Client: The target is a DUF2188 domain-containing protein from Methylobacterium, or possibly one domain of it.

Target sequence: MAASPPPAPYRLQCVVHRESASGIIIHDEQILAPSENAAVADAKARFAQLLAGRSGSAALRDRAGRVVWSRRQNTPSGSATPEPEG

Starting minibinder: SEESFEEITEEDFEAMKRDFESYVSNVAEEYGVDAEELMALAYELASKDDKEEYIEAAEELADAKGLSEDFYDDAILLYLQALQIRYYEKQLQ

Here is the predicted structure of the unmutated complex.
Amino acid sequence: MAASPPPAPYRLQCVVHRESASGIIIHDEQILAPSENAAVADAKARFAQLLAGRSGSAALRDRAGRVVWSRRQNTPSGSATPEPEG
Amino acid sequence: SEESFEEITEEDFEAMKRDFESYVSNVAEEYGVDAEELMALAYELASKDDKEEYIEAAEELADAKGLSEDFYDDAILLYLQALQIRYYEKQLQ
């Protein structure tokens, strides 16, 4: 009978750009998940959270270090804010 | 607390290296950068275990080549992958 598999460690590595473009934030954290699909779902949510509307990139690695998911998020650098003609 | 990677087999490690090399080639082709130089840079900086030096080197490379923020991100991620490869290389000796 199948029991829930124990969670396995994955590593989420992210680069997040500061708005002023003078630096980056590097995150390298562990995600415990019962499957690769679950780890990917958690990584997507966590990456969006870390981005907080900024640009960045991420790679998720399994316990063997293989990249099982990656993403590049380019933020439109100035949301189109229409300015009235003056 | 110490971050550690799980143990891997020699076969898995070789697959990881092939995946890294393929990714380096793709990035190099996309941005018109020499693949061997990019790979050597990532490995050299990973051997120092000093991410601030790598960040500066990646910035200098991107600026010198007139390359975009996307390239800069890929260079950082390549560095992180090279760190992992160096870690396992040491473990398997």

Consultant: All structures and outcomes here come from computational prediction of the binding interface, not from measurement.

Client: What does I76Q do? The binder's Ile76, in helix 4, rests against the target's Val15, Ile24 and Ile26.

Consultant: The mutant is predicted to bind worse, with no reliable placement on the target. A polar amide probably suits this hydrophobic patch poorly, so Ile76 stays.

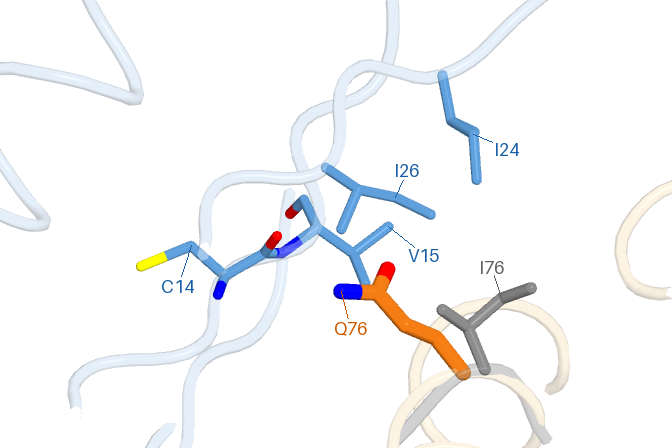
I76Q overlaid on the earlier pose near Val15, Ile24 and Ile26, with the old side chain gray, the new one orange and target residues blue. Only one of the repeated predictions is pictured each time, with dashes for its possible hydrogen bonds; the discussion ignores those that don't recur across predictions.

Client: And L77G, next door, where leucine touches the target's Val15?

Consultant: Predicted affinity falls, and the pose is again uncertain. Glycine removes the hydrophobic side chain and may also loosen the helix. Leu77 stays.

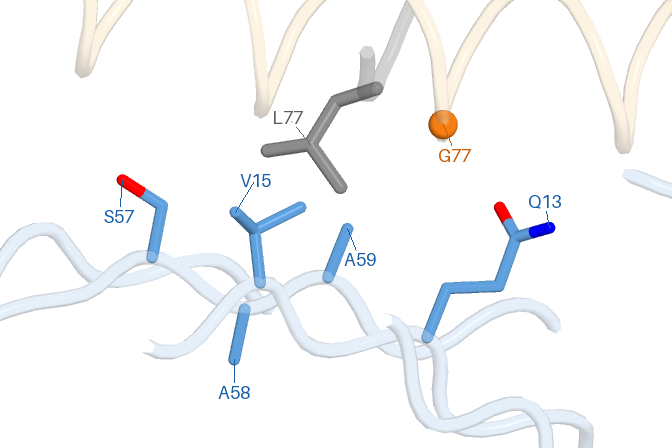
L77G beside the target's Gln13, Val15 and Ser57.

Client: What about M16Q/Y88H? Met16 in helix 1 contacts the target's Gly65, while Tyr88 in helix 4 has no stable contact.

Consultant: Predicted binding is essentially unchanged, and neither substitution is kept. Gln16 lies against the target's Ala64 and His88 remains unengaged, so one loop contact may simply replace another.

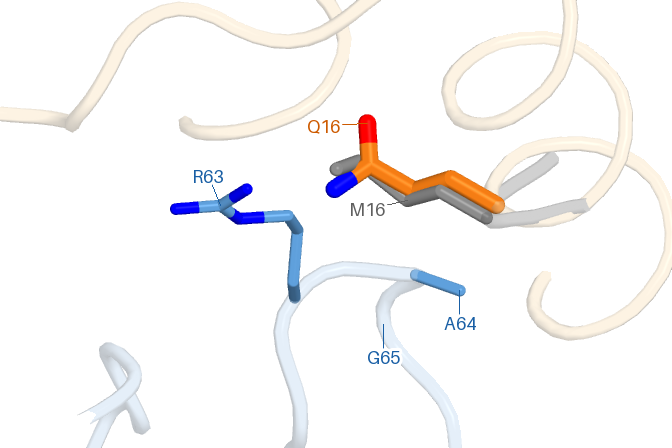
M16Q near the target's Ala64 and Gly65, with the old binder overlaid on the new pose.

Client: How does E6Y/E69D fare? Glu6, in a binder loop, touches the target's Pro9 and Arg63, and Glu69 in helix 4 hydrogen-bonds to its His17.

Consultant: The predicted effect is strongly positive, making this the baseline. Tyr6 adds contact with the target's Arg11 and hydrogen-bonds to the backbone of Asp62 and Arg63, while Asp69 only grazes His17. The binder's Gln81 also gains a hydrogen bond to the target's Arg61. An aromatic ring plausibly suits proline and arginine surfaces, but the two substitutions cannot be credited separately.

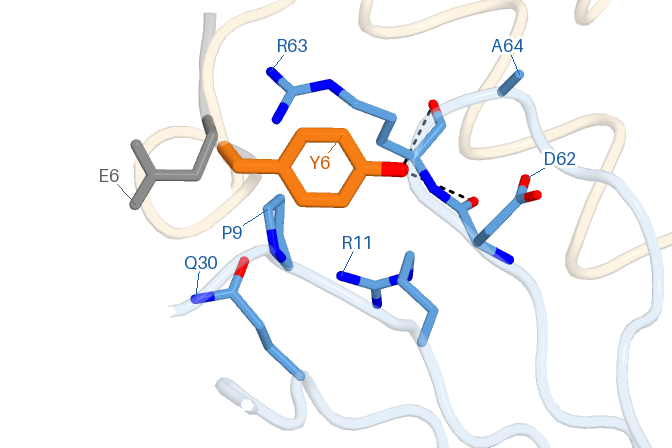
E6Y near the target's Pro9, Arg11, Asp62 and Arg63, with the old binder overlaid on the new pose.

Client: And L77Y? The binder's Leu77 now contacts the target's Gln13 as well as Val15.

Consultant: It is predicted to bind much worse, so leucine stays. Tyr77 extends to the target's Ser57, Ala58 and Ala59 and forms hydrogen bonds, but the binder's Met16, Tyr23 and Asp73 lose packing against Gly65, Arg61 and His17, respectively. The bulky ring may disturb the wider fit.

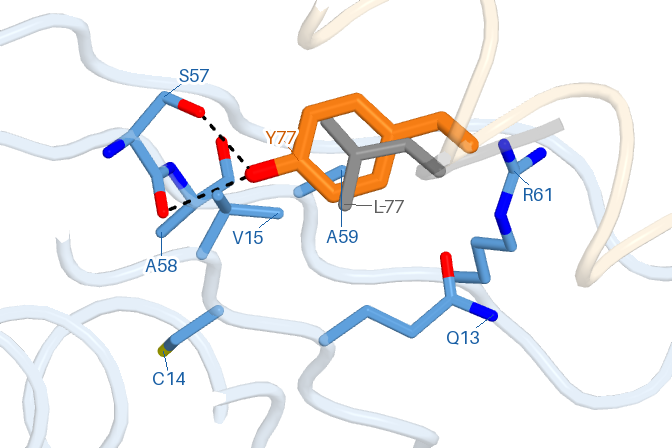
L77Y beside the target's Val15, Ser57, Ala58 and Ala59.

Client: What happens with Q81A, given that Gln81 in helix 4 leans on the target's Arg61 and hydrogen-bonds to it?

Consultant: Predicted affinity drops sharply, and no dependable pose emerges. Alanine cannot supply that side-chain hydrogen bond, which probably helps position the helix. Gln81 stays.

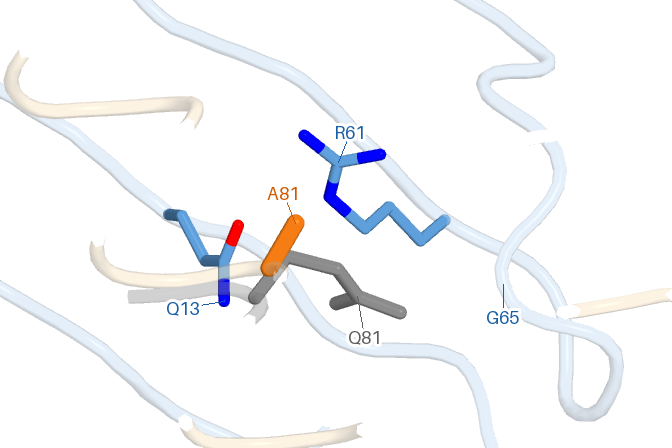
Q81A near the target's Gln13 and Arg61.

Client: What about D19N, where Asp19 in helix 1 lies against the target's Arg66?

Consultant: This mutant is predicted to bind better and becomes the baseline. Asn19 keeps that contact and adds a hydrogen bond to the target's Ala64 backbone. The likely reason is that an amide can donate to a backbone carbonyl, which a charged aspartate cannot.

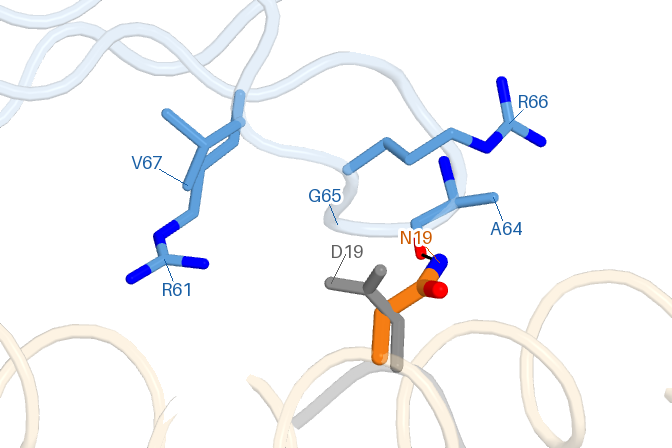
D19N beside the target's Ala64 and Arg66.

Client: And D73M? Asp73 in helix 4 touches the target's Val15 and hydrogen-bonds to His17 and Ser57.

Consultant: The predicted effect is negative, so it is dropped. Met73 keeps the packing and reaches the target's Ser55 and Gly56, but the extra surface apparently does not repay the lost hydrogen bonds.

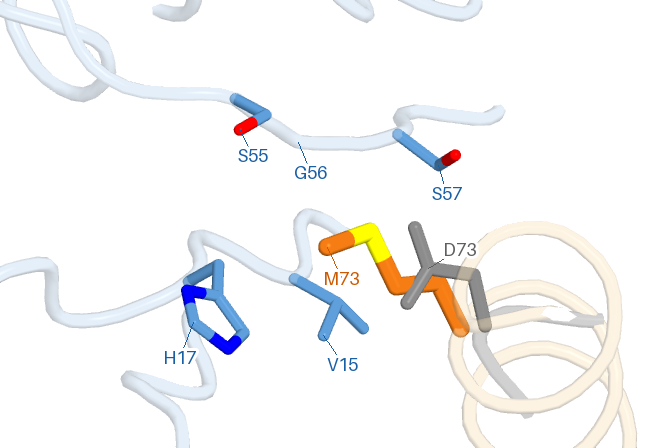
D73M among the target's Val15, His17, Gly56 and Ser57.

Client: How about D73Q, a polar replacement for the same aspartate?

Consultant: Predicted affinity falls steeply, and Asp73 stays. Gln73 hydrogen-bonds to the target's Ser57 and touches Gly56, but leaves Val15 and His17. Polarity alone seems insufficient: aspartate's short reach or its charge may matter.

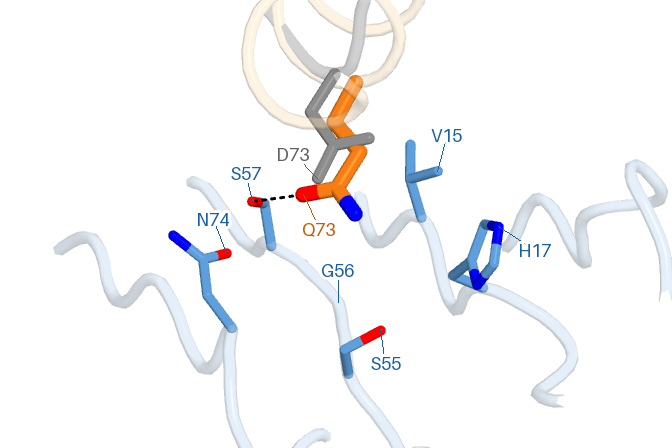
D73Q near the target's His17, Gly56 and Ser57.

Client: What does E2N do, at a binder loop position with no lasting target contact?

Consultant: The predicted effect is neutral, probably because Asn2 stays just as unengaged. The baseline stands.

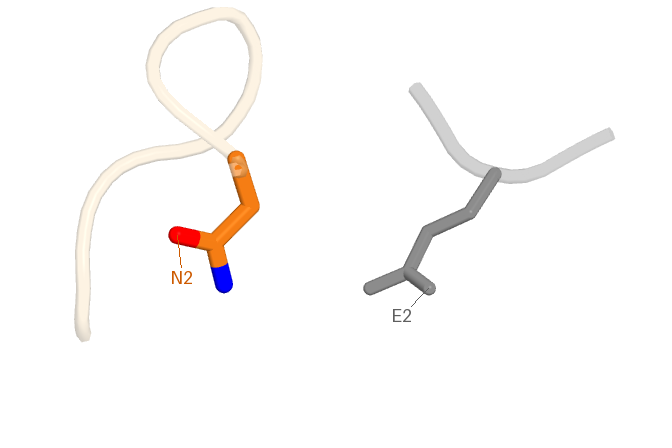
E2N with the old binder overlaid on the new pose and no target residue close enough to draw.

Client: And A46I/Y72L? Ala46 in helix 2 has no regular target contact, while Tyr72 in helix 4 meets the target's His17 and Ile24.

Consultant: Predicted affinity holds about level, and the pair is not kept. Ile46 adds no contact, Leu72 retains Ile24, and the binder's Asp69 picks up His17. The ring at 72 looks dispensable.

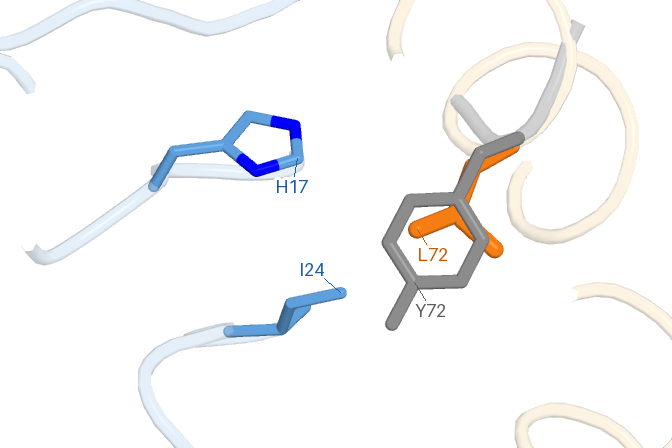
Y72L beside the target's His17 and Ile24.

Client: What about Y6W? The binder's Tyr6 lies on the target's Pro9 and Arg63, hydrogen-bonding to the latter's backbone.

Consultant: It is predicted to bind about as well, so Tyr6 stays. Trp6 spreads onto the target's Tyr10, Arg11 and Gln30 but lacks the hydrogen bond, perhaps an even trade.

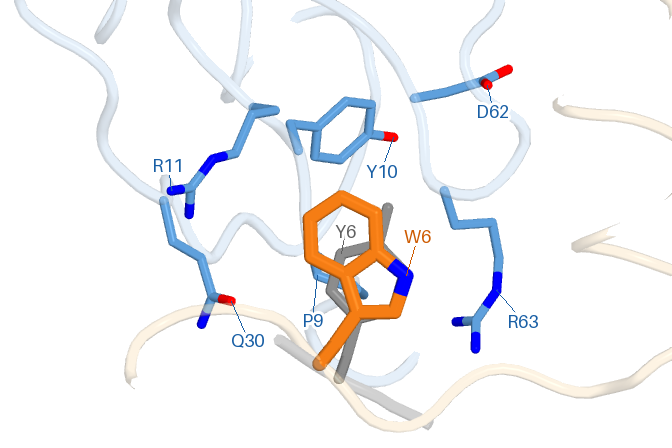
Y6W near the target's Pro9, Tyr10, Arg11, Gln30 and Arg63.

Client: And F5Y in the same binder loop, where Phe5 rests on the target's Arg11?

Consultant: Predicted affinity rises, and Tyr5 joins the baseline. It rests on Arg11 just as phenylalanine does, so the contacts do not explain the gain.

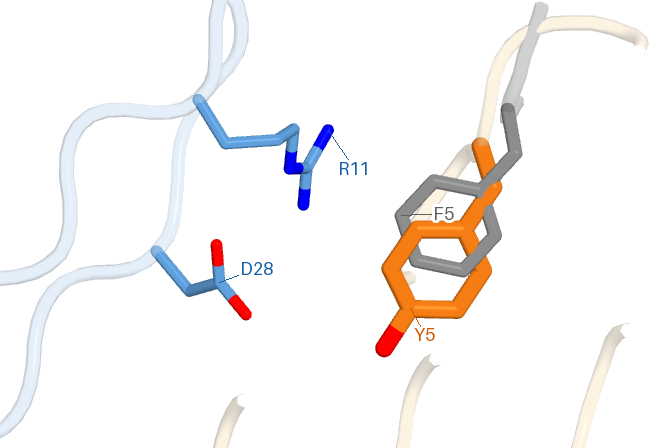
F5Y near the target's Arg11 and Asp28.

Client: How does D12E fare? Asp12 in helix 1 forms a salt bridge with the target's Arg63.

Consultant: Predicted binding hardly changes, and Asp12 stays. Glu12 preserves the bridge, suggesting that either acid can reach this arginine.

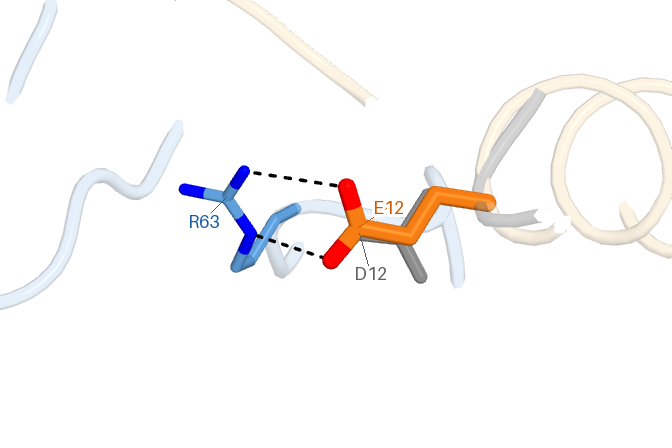
D12E beside the target's Arg63.

Client: What about D73F, replacing the binder's hydrogen-bonding partner for the target's His17 and Ser57?

Consultant: The mutant is predicted to bind worse and is set aside. Phe73 covers the same residues as methionine, again without hydrogen bonds, and a new salt bridge from the binder's Glu30 to the target's Arg72 does not rescue it. All three replacements lose the bond to His17, a plausible shared cause.

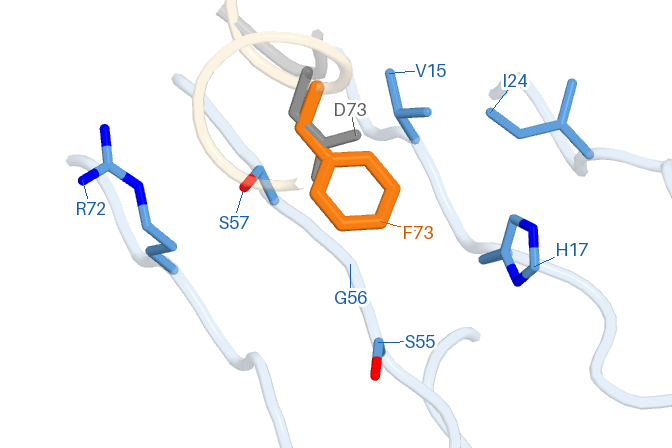
D73F among the target's Val15, His17, Gly56 and Ser57.

Client: And Y72F? In this baseline, the binder's Tyr72 contacts the target's Ile24.

Consultant: The predicted effect is negligible, leaving the baseline as it is. Phe72 touches both Ile24 and His17, and the hydroxyl seems to contribute little.

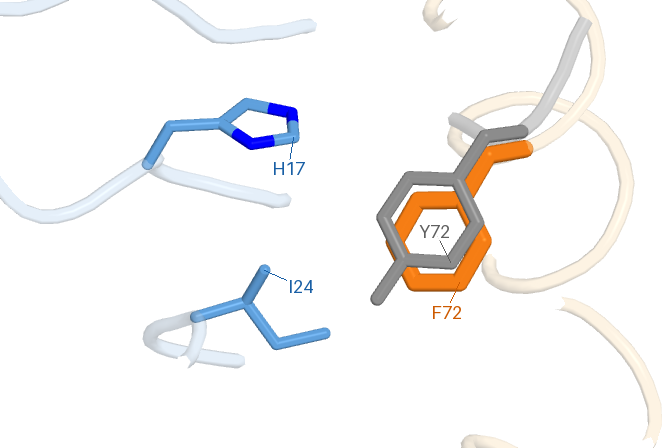
Y72F beside the target's His17 and Ile24.

Client: What does Y5D/Y6H do? Both binder tyrosines touch the target's Arg11, and Tyr6 also engages Pro9 and Arg63, including its backbone.

Consultant: Predicted affinity falls, so both tyrosines stay. Asp5 finds no stable contact despite its charge complementing arginine, and His6 only brushes Arg63. Large rings seem useful here, though the loss cannot be assigned to either substitution.

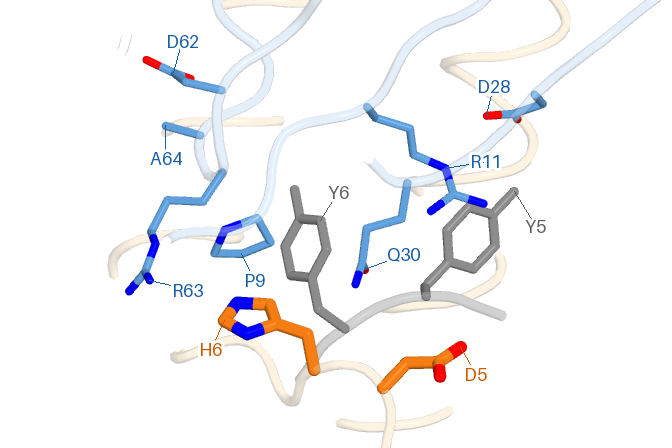
Y5D/Y6H near the target's Pro9, Arg11 and Arg63.

Client: And Q81N/Q84K in helix 4? Gln81 hydrogen-bonds to the target's Arg61, while Gln84 skims its Arg11 and Gln13.

Consultant: The predicted effect is strongly negative, and the pair is discarded. Asn81 touches Arg61 without the hydrogen bond, Lys84 puts positive charge near Arg11, and packing is lost elsewhere. Shorter reach, repulsion or both could be responsible.

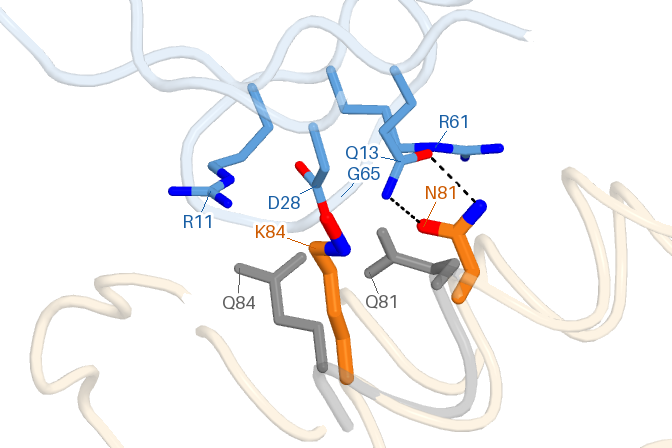
Q81N/Q84K near the target's Arg11, Gln13 and Arg61.

Client: What about Y54R/Y72V? Tyr54 in helix 3 contacts the target's Ile26, and Tyr72 its Ile24.

Consultant: This mutant is predicted to bind better, and both substitutions enter the baseline. Arg54 has no persistent target contact and Val72 scarcely reaches Ile24. The contacts offer no explanation, and neither substitution can take the credit alone.

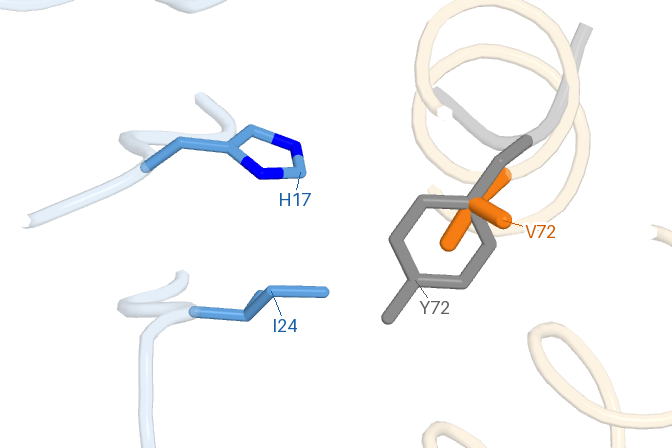
Y72V beside the target's His17 and Ile24.

Client: Which design is best overall?

Consultant: The one carrying F5Y/E6Y/D19N/Y54R/E69D/Y72V, which has a confidently modelled interface and is predicted to bind far better than the starting design.

Final sequence: SEESYYEITEEDFEAMKRNFESYVSNVAEEYGVDAEELMALAYELASKDDKEERIEAAEELADAKGLSDDFVDDAILLYLQALQIRYYEKQLQ

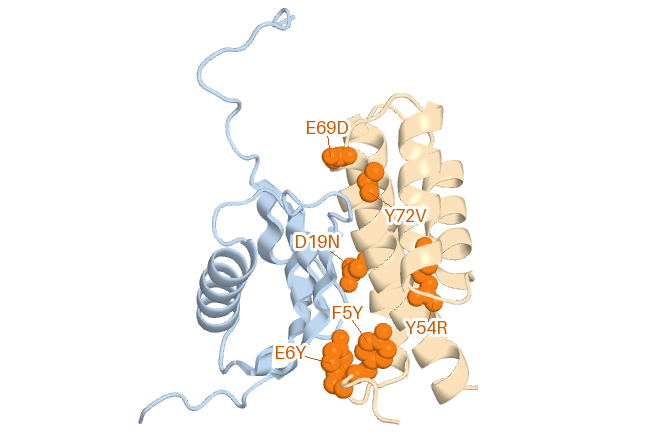
The final complex, with the target pale blue, the binder pale orange and side chains that differ from the start as orange spheres.

Client: So what does this target want from a binder?

Consultant: The predictions favor hydrophobic side chains over the target's strand residues Val15, Ile24 and Ile26, supplied by the binder's Ile76 and Leu77, with Ile55 and Leu80 alongside. Around them, they favor well-placed polar partners: Asp73 for the target's His17 and Ser57, and Gln81 for its Arg61. The binder's Asp70 and Asp74 also pair with the target's Arg72, though no mutant probes them.

Near the target's Pro9, Arg11 and Arg63, the predictions favor tyrosine at binder position 5 and tyrosine or tryptophan at 6. Either acid at 12 can meet Arg63, and asparagine at 19 suits the Ala64 backbone. Binder position 72 tolerates several hydrophobic side chains.

They disfavor glutamine at 76, glycine or tyrosine at 77, longer or bulkier replacements for Asp73, shortening Gln81, and possibly positive charge near the target's Arg11. Added contacts alone do not guarantee a predicted gain, especially when existing hydrogen bonds or packing are given up.